# Mutating a nanobody against a Thermaceae ester cyclase

A leucine in a surface loop marked the binding site on this target, an ester cyclase from Thermaceae. Around it lay further loops and stretches of helix, rich in hydrophobic side chains. All structures and binding outcomes described here were predicted by computer, and none was measured.

Target sequence: MSEANKTIFRRFVDEVINRGDLGAVDELLAPSYHQHDPLIPGLPGGREGAKQLFALLHAGFPDLSVTLEDLVAEGERVAARSRWRGTHRGEFLGIRPTDQVIDFENLELVRIRQGQILKHWGLSRISSILQHLGSAQPT

Starting nanobody: QLQLVESGGGLVQAGGSLRLSCTASGSADLMGWFRQGPGKEREFVAVIFVAGGETYYVDSVKGRFTISRDNAKNTLYLQMNSLKSEDTAVYYCAATIFPPGGKTYWGKGTRVTVSS

Here is the predicted structure of the unmutated complex.
């Protein structure tokens, strides 16, 4: 049970986030899926919001890569410490490419039932990305 | 086909203030101000997320600039205080509609010149 739930979360990271396979959202996220902590304010909370999020991220950061640093599971819960990296090589939220590297950690918790993710919480916010894009030049 | 019209640019002495305005012909999910200084690429200045009102600034303007929006008038503002010569640029209003249909629209810009 717990190992199967870890596998579902790894597939989500690998297929949806790292590979940009938005079709996998419909397989891996439940119809009732809800994001409690949206990375980008104003996106819908369900599956469609998840597709919109990763479409935006991949357009701005075509090399977006998430590494799972820690992964623990108990019952329906999977918790992860993840490392997010990418290079700002596409337009993102109106910001022309800066070639800045984004590099930040997230702490995430999901609830999984019947092989699908129902709920997601995370600590990262859009500020984790925008800070890298707005940094002052060295003197 | 969202239209954006900026106003409020001008000549101001260092340490002075200006307020920029941008009137939008419709709704967007994200609005912001960008600027392009002489010989530089266009850079992010400030954004506001319309749904929640959350704001973010480039470090060089934090504490000096304030982005705000009048929802009833579809008007975006940038209050610029403690202006420096480095703030000299053409300032552009931008509005982004999130996917599906995801598109960023740009105004023609308003010129700000900060003299020492």
């Amino acid at each position: 049970m717990s190992e199967a739930n870890k596998t579902i979360f790894r597939r989500f990271v690998d297929e949806v986030i790292n590979r940009g396979d938005l079709g996998a959202v419909d397989e891996l996220l439940a119809p009732s899926y809800h994001q409690h902590d949206p990375l980008i304010p104003g996106l819908p909370g369900g599956r469609e919001g998840a597709k919109q999020l990763f479409a935006l991220l991949h357009a701005g950061f075509p090399d977006l890569s998430v590494t799972l640093e820690d992964l623990v599971a108990e019952g329906e819960r999977v918790a992860a410490r993840s490392r997010w990296r990418g290079t700002h090589r596409g337009e993102f939220l109106g910001i022309r490419p800066t070639d800045q590297v984004i590099d930040f950690e997230n702490l995430e918790l999901v609830r999984i039932r019947q092989g699908q993710i129902l709920k997601h919480w995370g600590l990262s916010r859009i500020s984790s990305i925008l800070q890298h894009l707005g940094s002052a030049q060295p003197t | 086909q969202l239209q954006l019209v900026e106003s409020g640019g001008g000549l101001v002495q260092a340490g002075g203030s200006l307020r920029l305005s941008c009137t939008a012909s419709g709704s967007a999910d994200l609005m912001g101000w960008f600027r392009q200084g002489p010989g530089k690429e266009r850079e992010f200045v400030a954004v506001i997320f319309v749904a929640g009102g959350e704001t973010y600034y480039v470090d060089s303007v934090k504490g000096r600039f304030t982005i705000s929006r009048d929802n009833a008038k579809n008007t975006l503002y940038l209050q610029m205080n403690s202006l420096k010569s480095e703030d000299t640029a053409v300032y552009y209003c931008a509005a982004t509609i999130f996917p599906p249909g995801g598109k960023t629209y740009w105004g023609k810009g308003t010129r700000v010149t900060v003299s020492s």

Residues are numbered sequentially along each chain, without an antibody numbering scheme. That leucine, target Leu93, lay against the nanobody's Leu30 and Phe98. Binder Phe34, Phe44, Thr104 and Trp106 covered the adjoining target Gly94 and Ile95, while binder Phe49 and Tyr56 reached the helix carrying target Ile126. Each variant was made from, and compared with, the working design, meaning the highest-ranked sequence up to that point.

## Y56T and T104H

The variant carrying Y56T and T104H ranked far lower than the starting design and had no reliable bound model. Binder Tyr56 had rested on target Ile126, Ser127 and Leu130, and binder Thr104 had hydrogen-bonded to target Glu91. Losing the broad ring or disturbing that bond could each have been responsible. Neither mutation was kept.

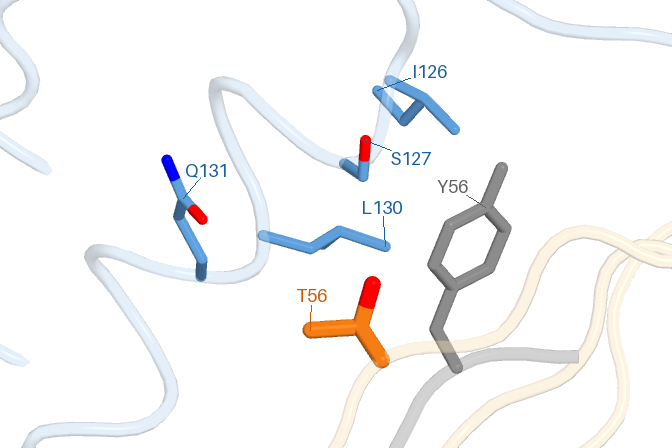
Y56T beside target Ile126, Ser127, Leu130 and Gln131, with the old side chain gray, the new one orange and target residues blue. Only one of the repeated predictions is pictured each time, with dashes for its possible hydrogen bonds; the text goes by what most predictions agree on, which may be fewer bonds.

## E54L

With E54L, predicted affinity decreased sharply, and the mutation was dropped. Binder Glu54 had only grazed target Pro41, yet the leucine variant could not be placed on the target with confidence. So marginal a contact did not explain the loss.

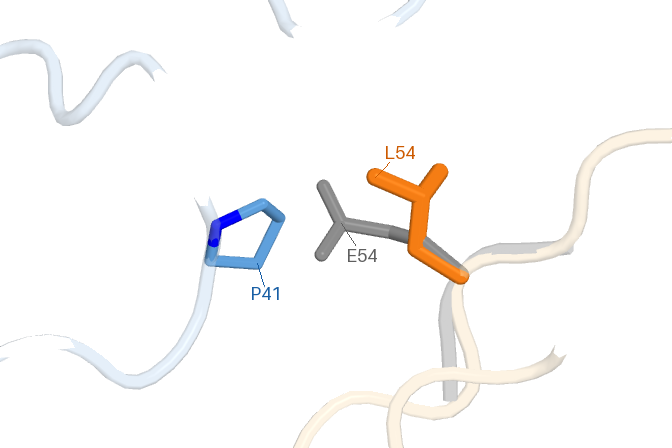
E54L near target Pro41, with the variant laid onto the earlier design's pose.

## P99L

P99L left the ranking about the same and was not adopted. Binder Pro99 had touched target Gln52 and Leu56, with a backbone hydrogen bond to Gln52. Leucine kept only the packing against Gln52, and the bond from binder Thr104 to target Glu91 also disappeared. Those interactions therefore seemed dispensable in this setting.

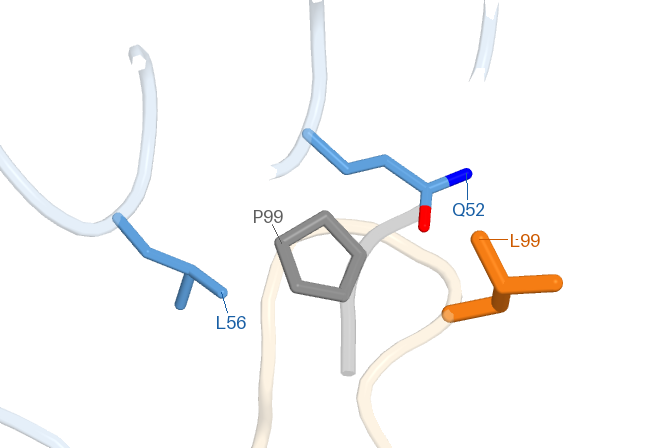
P99L beside target Gln52 and Leu56.

## F49Y

The F49Y variant was predicted to bind far more weakly, and its placement was uncertain. Binder Phe49 had sat against target Pro41 and Ile126. Tyrosine adds only a hydroxyl, but burying a polar group among nonpolar neighbours is costly, and there may also have been too little room. Phenylalanine stayed.

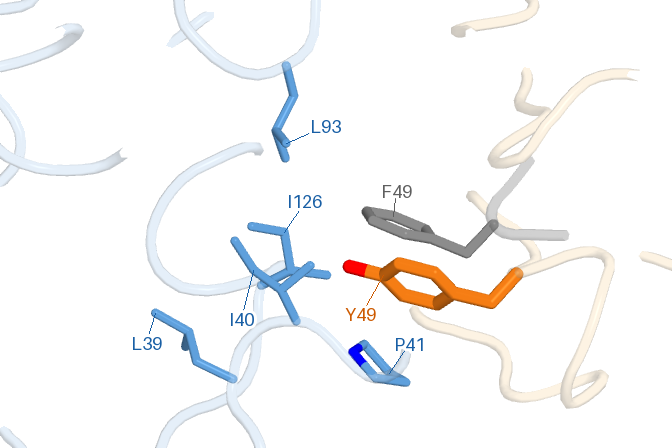
F49Y among target Leu39, Ile40, Pro41, Leu93 and Ile126.

## F98Y and P99D

Together, F98Y and P99D increased predicted affinity, and both entered the working design. Binder Tyr98 retained phenylalanine's contacts with target Ile40, Leu43 and Leu93, added Gly42 and Leu56, and hydrogen-bonded to the backbone of target Pro41. Binder Asp99 touched target Gln52 but lacked proline's hydrogen bond and Leu56 contact. Elsewhere, binder Glu41 gained a salt bridge to target Arg96, while binder Thr104 lost its bond to target Glu91.

Tyrosine plausibly suited a hydrophobic patch with a backbone partner at its edge, although its contribution could not be separated from the aspartate's.

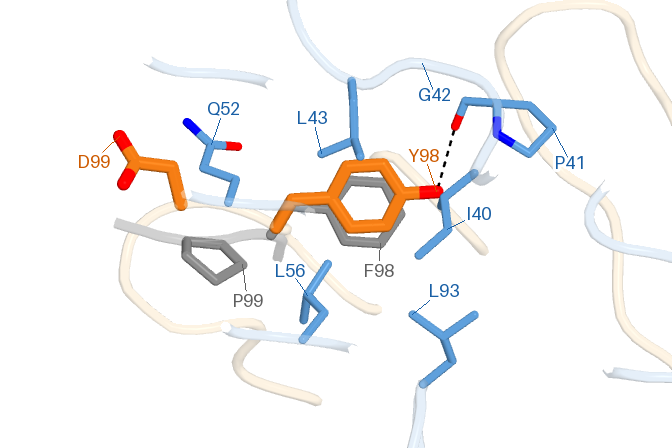
F98Y and P99D with target Ile40 through Leu43, Gln52, Leu56 and Leu93.

## D29N and T96I

Adding D29N and T96I gave a variant that ranked higher and became the working design. Binder position 29 only brushed target Gly42, before and after. Binder Thr96 had scarcely reached target Leu93 and Gly94, whereas isoleucine settled against Leu93. The bond between binder Thr104 and target Glu91 also returned. Better hydrophobic cover of the leucine was a likely factor, but removing the charge at position 29 may also have helped.

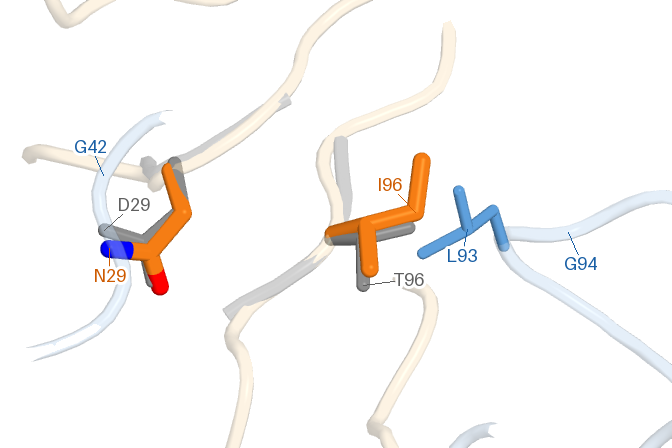
T96I and D29N with target Gly42, Leu93 and Gly94.

## F49K and G101H

F49K with G101H ranked far lower, yielded no dependable complex and was discarded. Binder Phe49 had by now been contacting target Pro41, Ile126 and Leu130, probably poor company for a charged lysine. Binder Gly101 had skimmed target Ala55, Leu56 and Ala59, where a histidine might have crowded the helix.

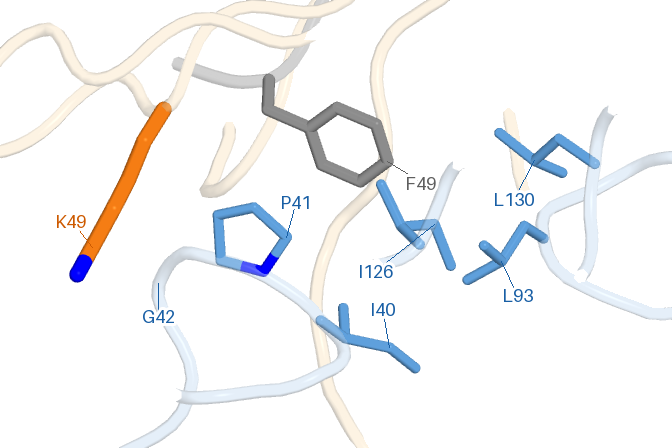
F49K among target Ile40, Pro41, Gly42, Leu93, Ile126 and Leu130.

## I96L and G101Q

After I96L and G101Q, predicted affinity decreased steeply, so the working design stood. No trustworthy binding arrangement emerged. Leucine branches differently from binder Ile96 and may have fitted target Leu93 less well. Alternatively, binder position 101 may have needed glycine's small size or flexibility, since this was another loss involving its replacement.

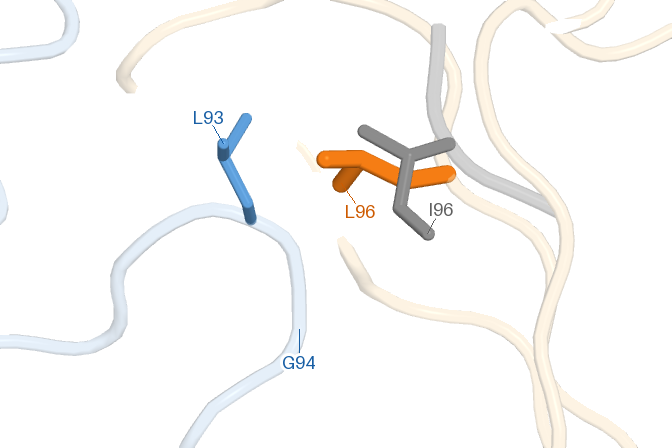
I96L beside target Leu93 and Gly94.

## N29T and Y56H

The combination of N29T and Y56H was predicted to bind much more weakly and was set aside, its position on the target unresolved. Binder Asn29 had made only glancing contact with target Gly42, while binder Tyr56 had leaned on target Leu130. The smaller, more polar histidine was a reasonable suspect, though it was not tested alone.

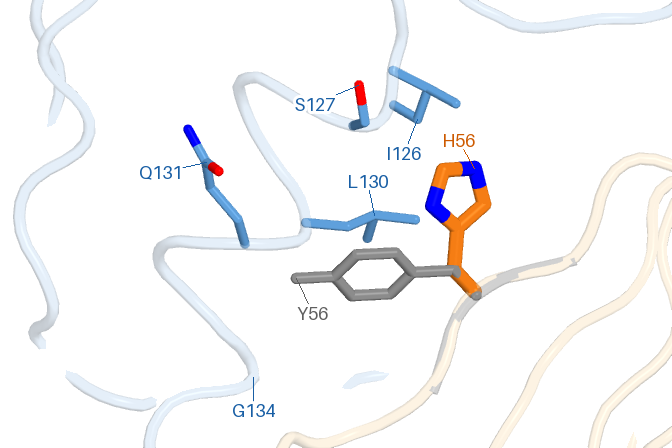
Y56H laid onto the earlier design's pose, near target Ile126, Ser127, Leu130, Gln131 and Gly134.

## I96T and Y98F

I96T and Y98F, both returns to starting residues, ranked lower and were not retained. Binder Thr96 hardly reached target Leu93, and binder Phe98 lacked the contact with target Gly42 and the hydrogen bond to Pro41. Binder Phe49 also left target Leu130, and binder Asp59 lost its backbone bond to target Gly134, though binder Thr104 gained a bond to the backbone of target Gly94. The result supported Ile96 and Tyr98 as a pair without showing which mattered more.

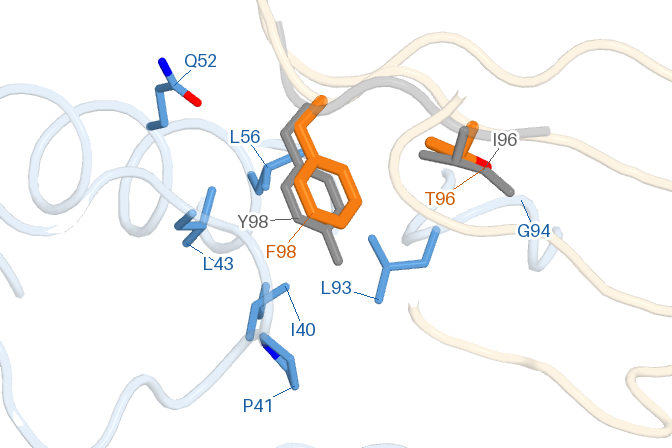
Y98F and I96T with target Ile40, Pro41, Leu43, Gln52, Leu56, Leu93 and Gly94.

## I97L

Predicted affinity was essentially unchanged by I97L, and the working design kept isoleucine. Neither side chain made lasting contact with the target, which probably explained the tolerance. Binder Asp59 gained packing against target Gly134 without evident benefit.

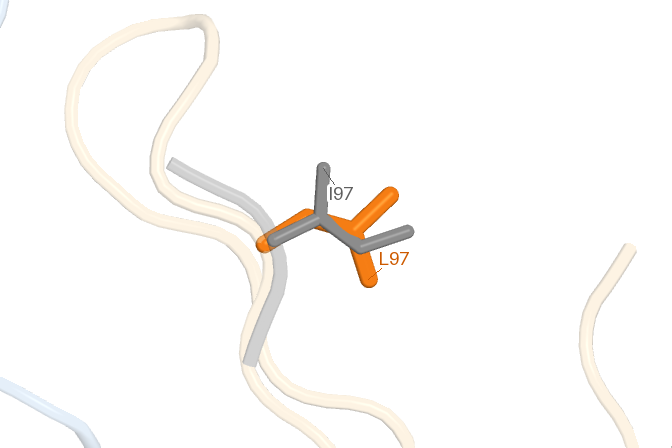
I97L, with no target residue close enough to be drawn.

## L30G and I96V

Pairing L30G with I96V produced a much lower ranking, and neither was carried forward. Binder Leu30 and Ile96 had both pressed against target Leu93, and both mutations removed hydrocarbon from that spot. Uncovering the leucine was a plausible cause, but the modelled complex was too uncertain to confirm it.

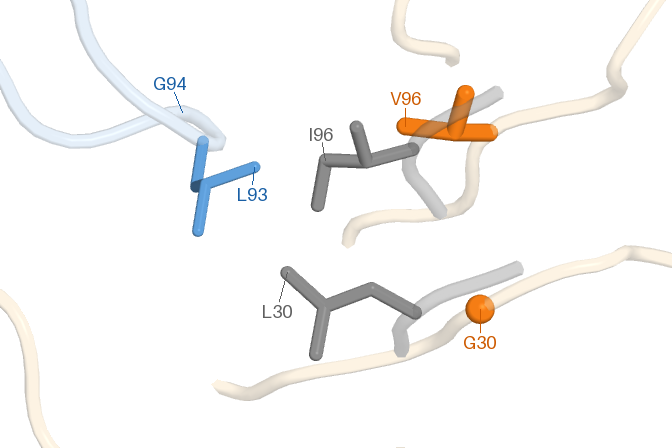
I96V and L30G laid onto the earlier design's pose, beside target Leu93 and Gly94.

## Y98I

Y98I greatly decreased predicted affinity, so tyrosine remained. Binder Tyr98 had spanned the target's Ile40 to Leu43 loop, Leu56 and Leu93, while the isoleucine variant found no convincing placement. Hydrophobicity alone was apparently insufficient, as isoleucine offers neither the ring's reach nor a hydrogen-bonding group.

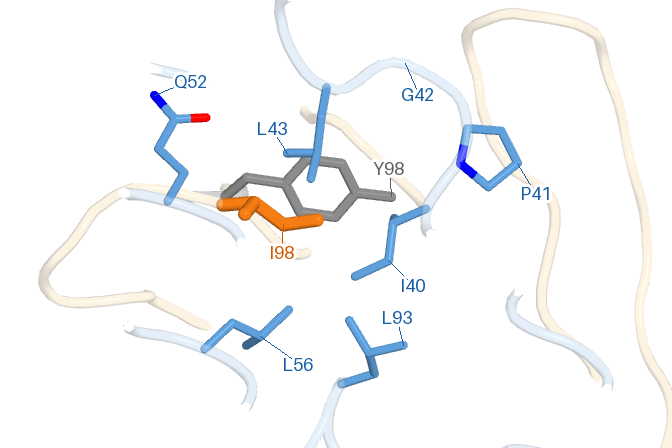
Y98I among target Ile40 through Leu43, Gln52, Leu56 and Leu93.

## A51L and T104Y

A variant with A51L and T104Y ranked far lower and was rejected, with no clear binding mode. Binder Ala51 had lightly touched target Pro41 and Gly42, and binder Thr104 had lain on target Gly94 while bonding to Glu91. Both mutations put larger side chains next to target loops, so either could have caused crowding.

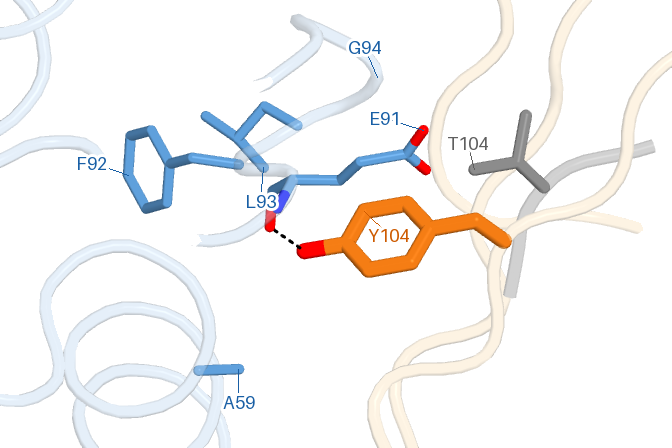
T104Y near target Ala59 and Glu91 through Gly94.

## E54I and Y56L

With E54I and Y56L, the nanobody was predicted to bind far more weakly, and the working design was left as it was. No reliable contacts could be assigned. Leucine may have been a poor substitute for binder Tyr56 against target Leu130. However, a hydrophobic replacement for binder Glu54, near target Pro41, had already ranked far lower on its own.

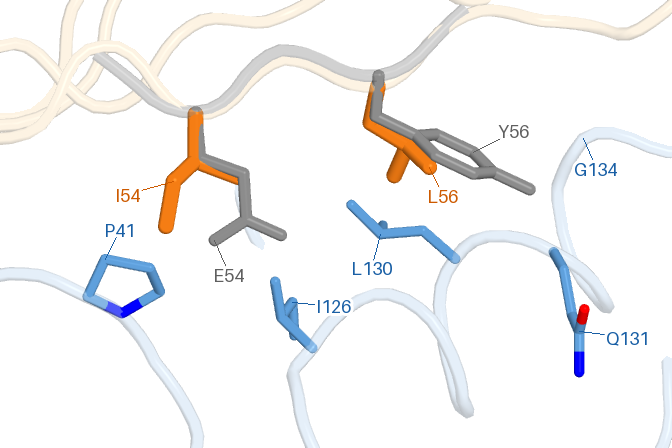
Y56L and E54I laid onto the earlier design's pose, near target Pro41, Ile126, Leu130, Gln131 and Gly134.

## L30G

By itself, L30G ranked far lower and was not kept. Glycine lost binder Leu30's contact with target Leu93, and the nanobody shifted. Binder Phe34 left target Gly94, binder Phe44 traded target Ile95 and Gly134 for Leu130, and binder Glu54 and Tyr56 moved onto target Pro41. Leu30 thus appeared to hold the wider interface in register, and its removal could have accounted for the earlier result with I96V.

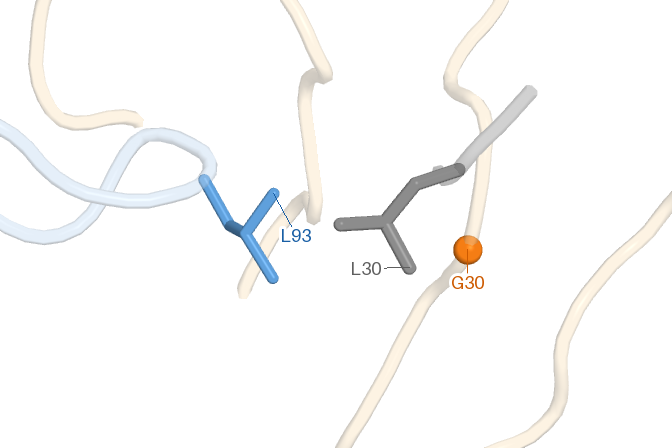
L30G beside target Leu93.

## P100S

The P100S variant was predicted to bind more tightly and became the working design. Neither proline nor serine at binder position 100 touched the target consistently, so contacts did not explain the gain. Releasing proline's backbone constraint may have let the loop settle more comfortably.

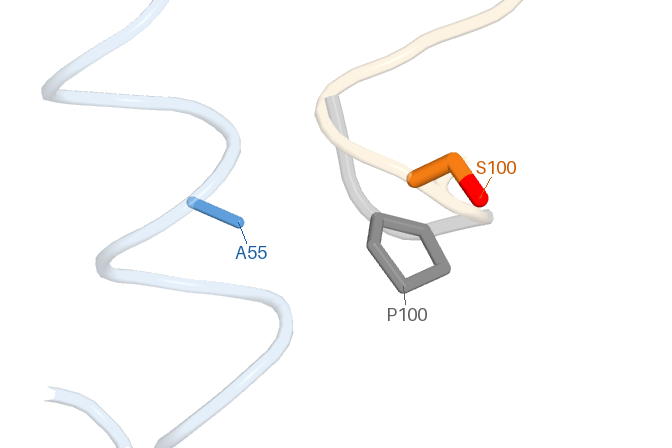
P100S near target Ala55.

## Y98T

Y98T brought a large decrease in predicted affinity, and tyrosine was retained. Binder Thr98 still touched target Leu43 and Leu56 but lost Ile40, Gly42, Leu93 and the hydrogen bond to Pro41. It bonded instead to target Gln52, which binder Asp99 also contacted again. The short side chain seemingly could not bridge the target's loops.

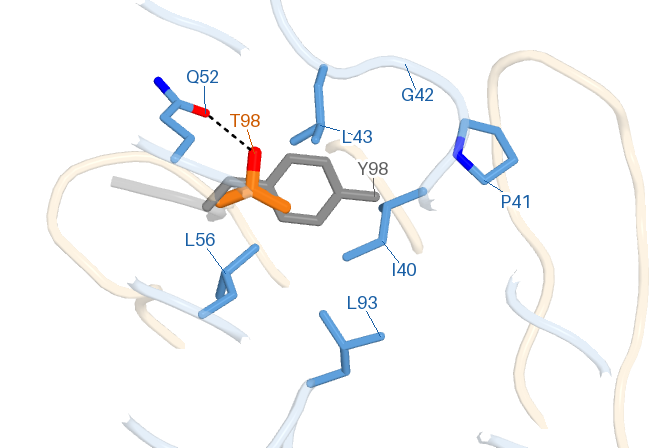
Y98T among target Ile40 through Leu43, Gln52, Leu56 and Leu93.

## The final design: D29N, T96I, F98Y, P99D and P100S

The best design carried these five mutations, ranked far higher than the start and had a confidently predicted interface.

Final nanobody: QLQLVESGGGLVQAGGSLRLSCTASGSANLMGWFRQGPGKEREFVAVIFVAGGETYYVDSVKGRFTISRDNAKNTLYLQMNSLKSEDTAVYYCAAIIYDSGGKTYWGKGTRVTVSS

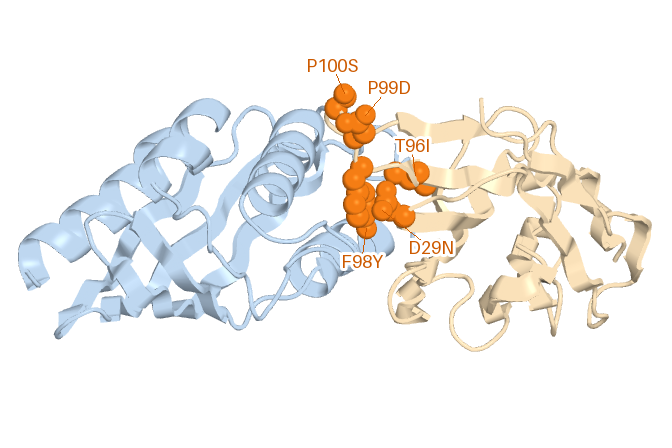
The final complex, with the target pale blue, the binder pale orange and side chains that differ from the start as orange spheres.

## What this target wants from a binder

The predictions favored hydrophobic cover around target Leu93, supplied by binder Leu30, Phe49, Ile96 and Tyr98. At binder position 98 they preferred tyrosine, which joined broad packing to a hydrogen bond with the backbone of target Pro41. At position 49 they preferred an unsubstituted aromatic ring, and at position 30 leucine's bulk. Support for binder Ile96, for Tyr56 against the target helix, and for the small Gly101 and Thr104 came only from paired mutations.

Around this core, binder Phe34 and Phe44 covered target Ile95, binder Glu41 paired with target Arg96, and binder Asp59 bonded to the backbone of target Gly134, though none of these was mutated. Binder positions 97, 99 and 100 allowed change, with serine favored over proline at 100.

The predictions argued against removing the side chain of binder Leu30, adding polarity at position 49, replacing Glu54 with a hydrophobic residue, or exchanging the ring at position 98 for a short, branched side chain.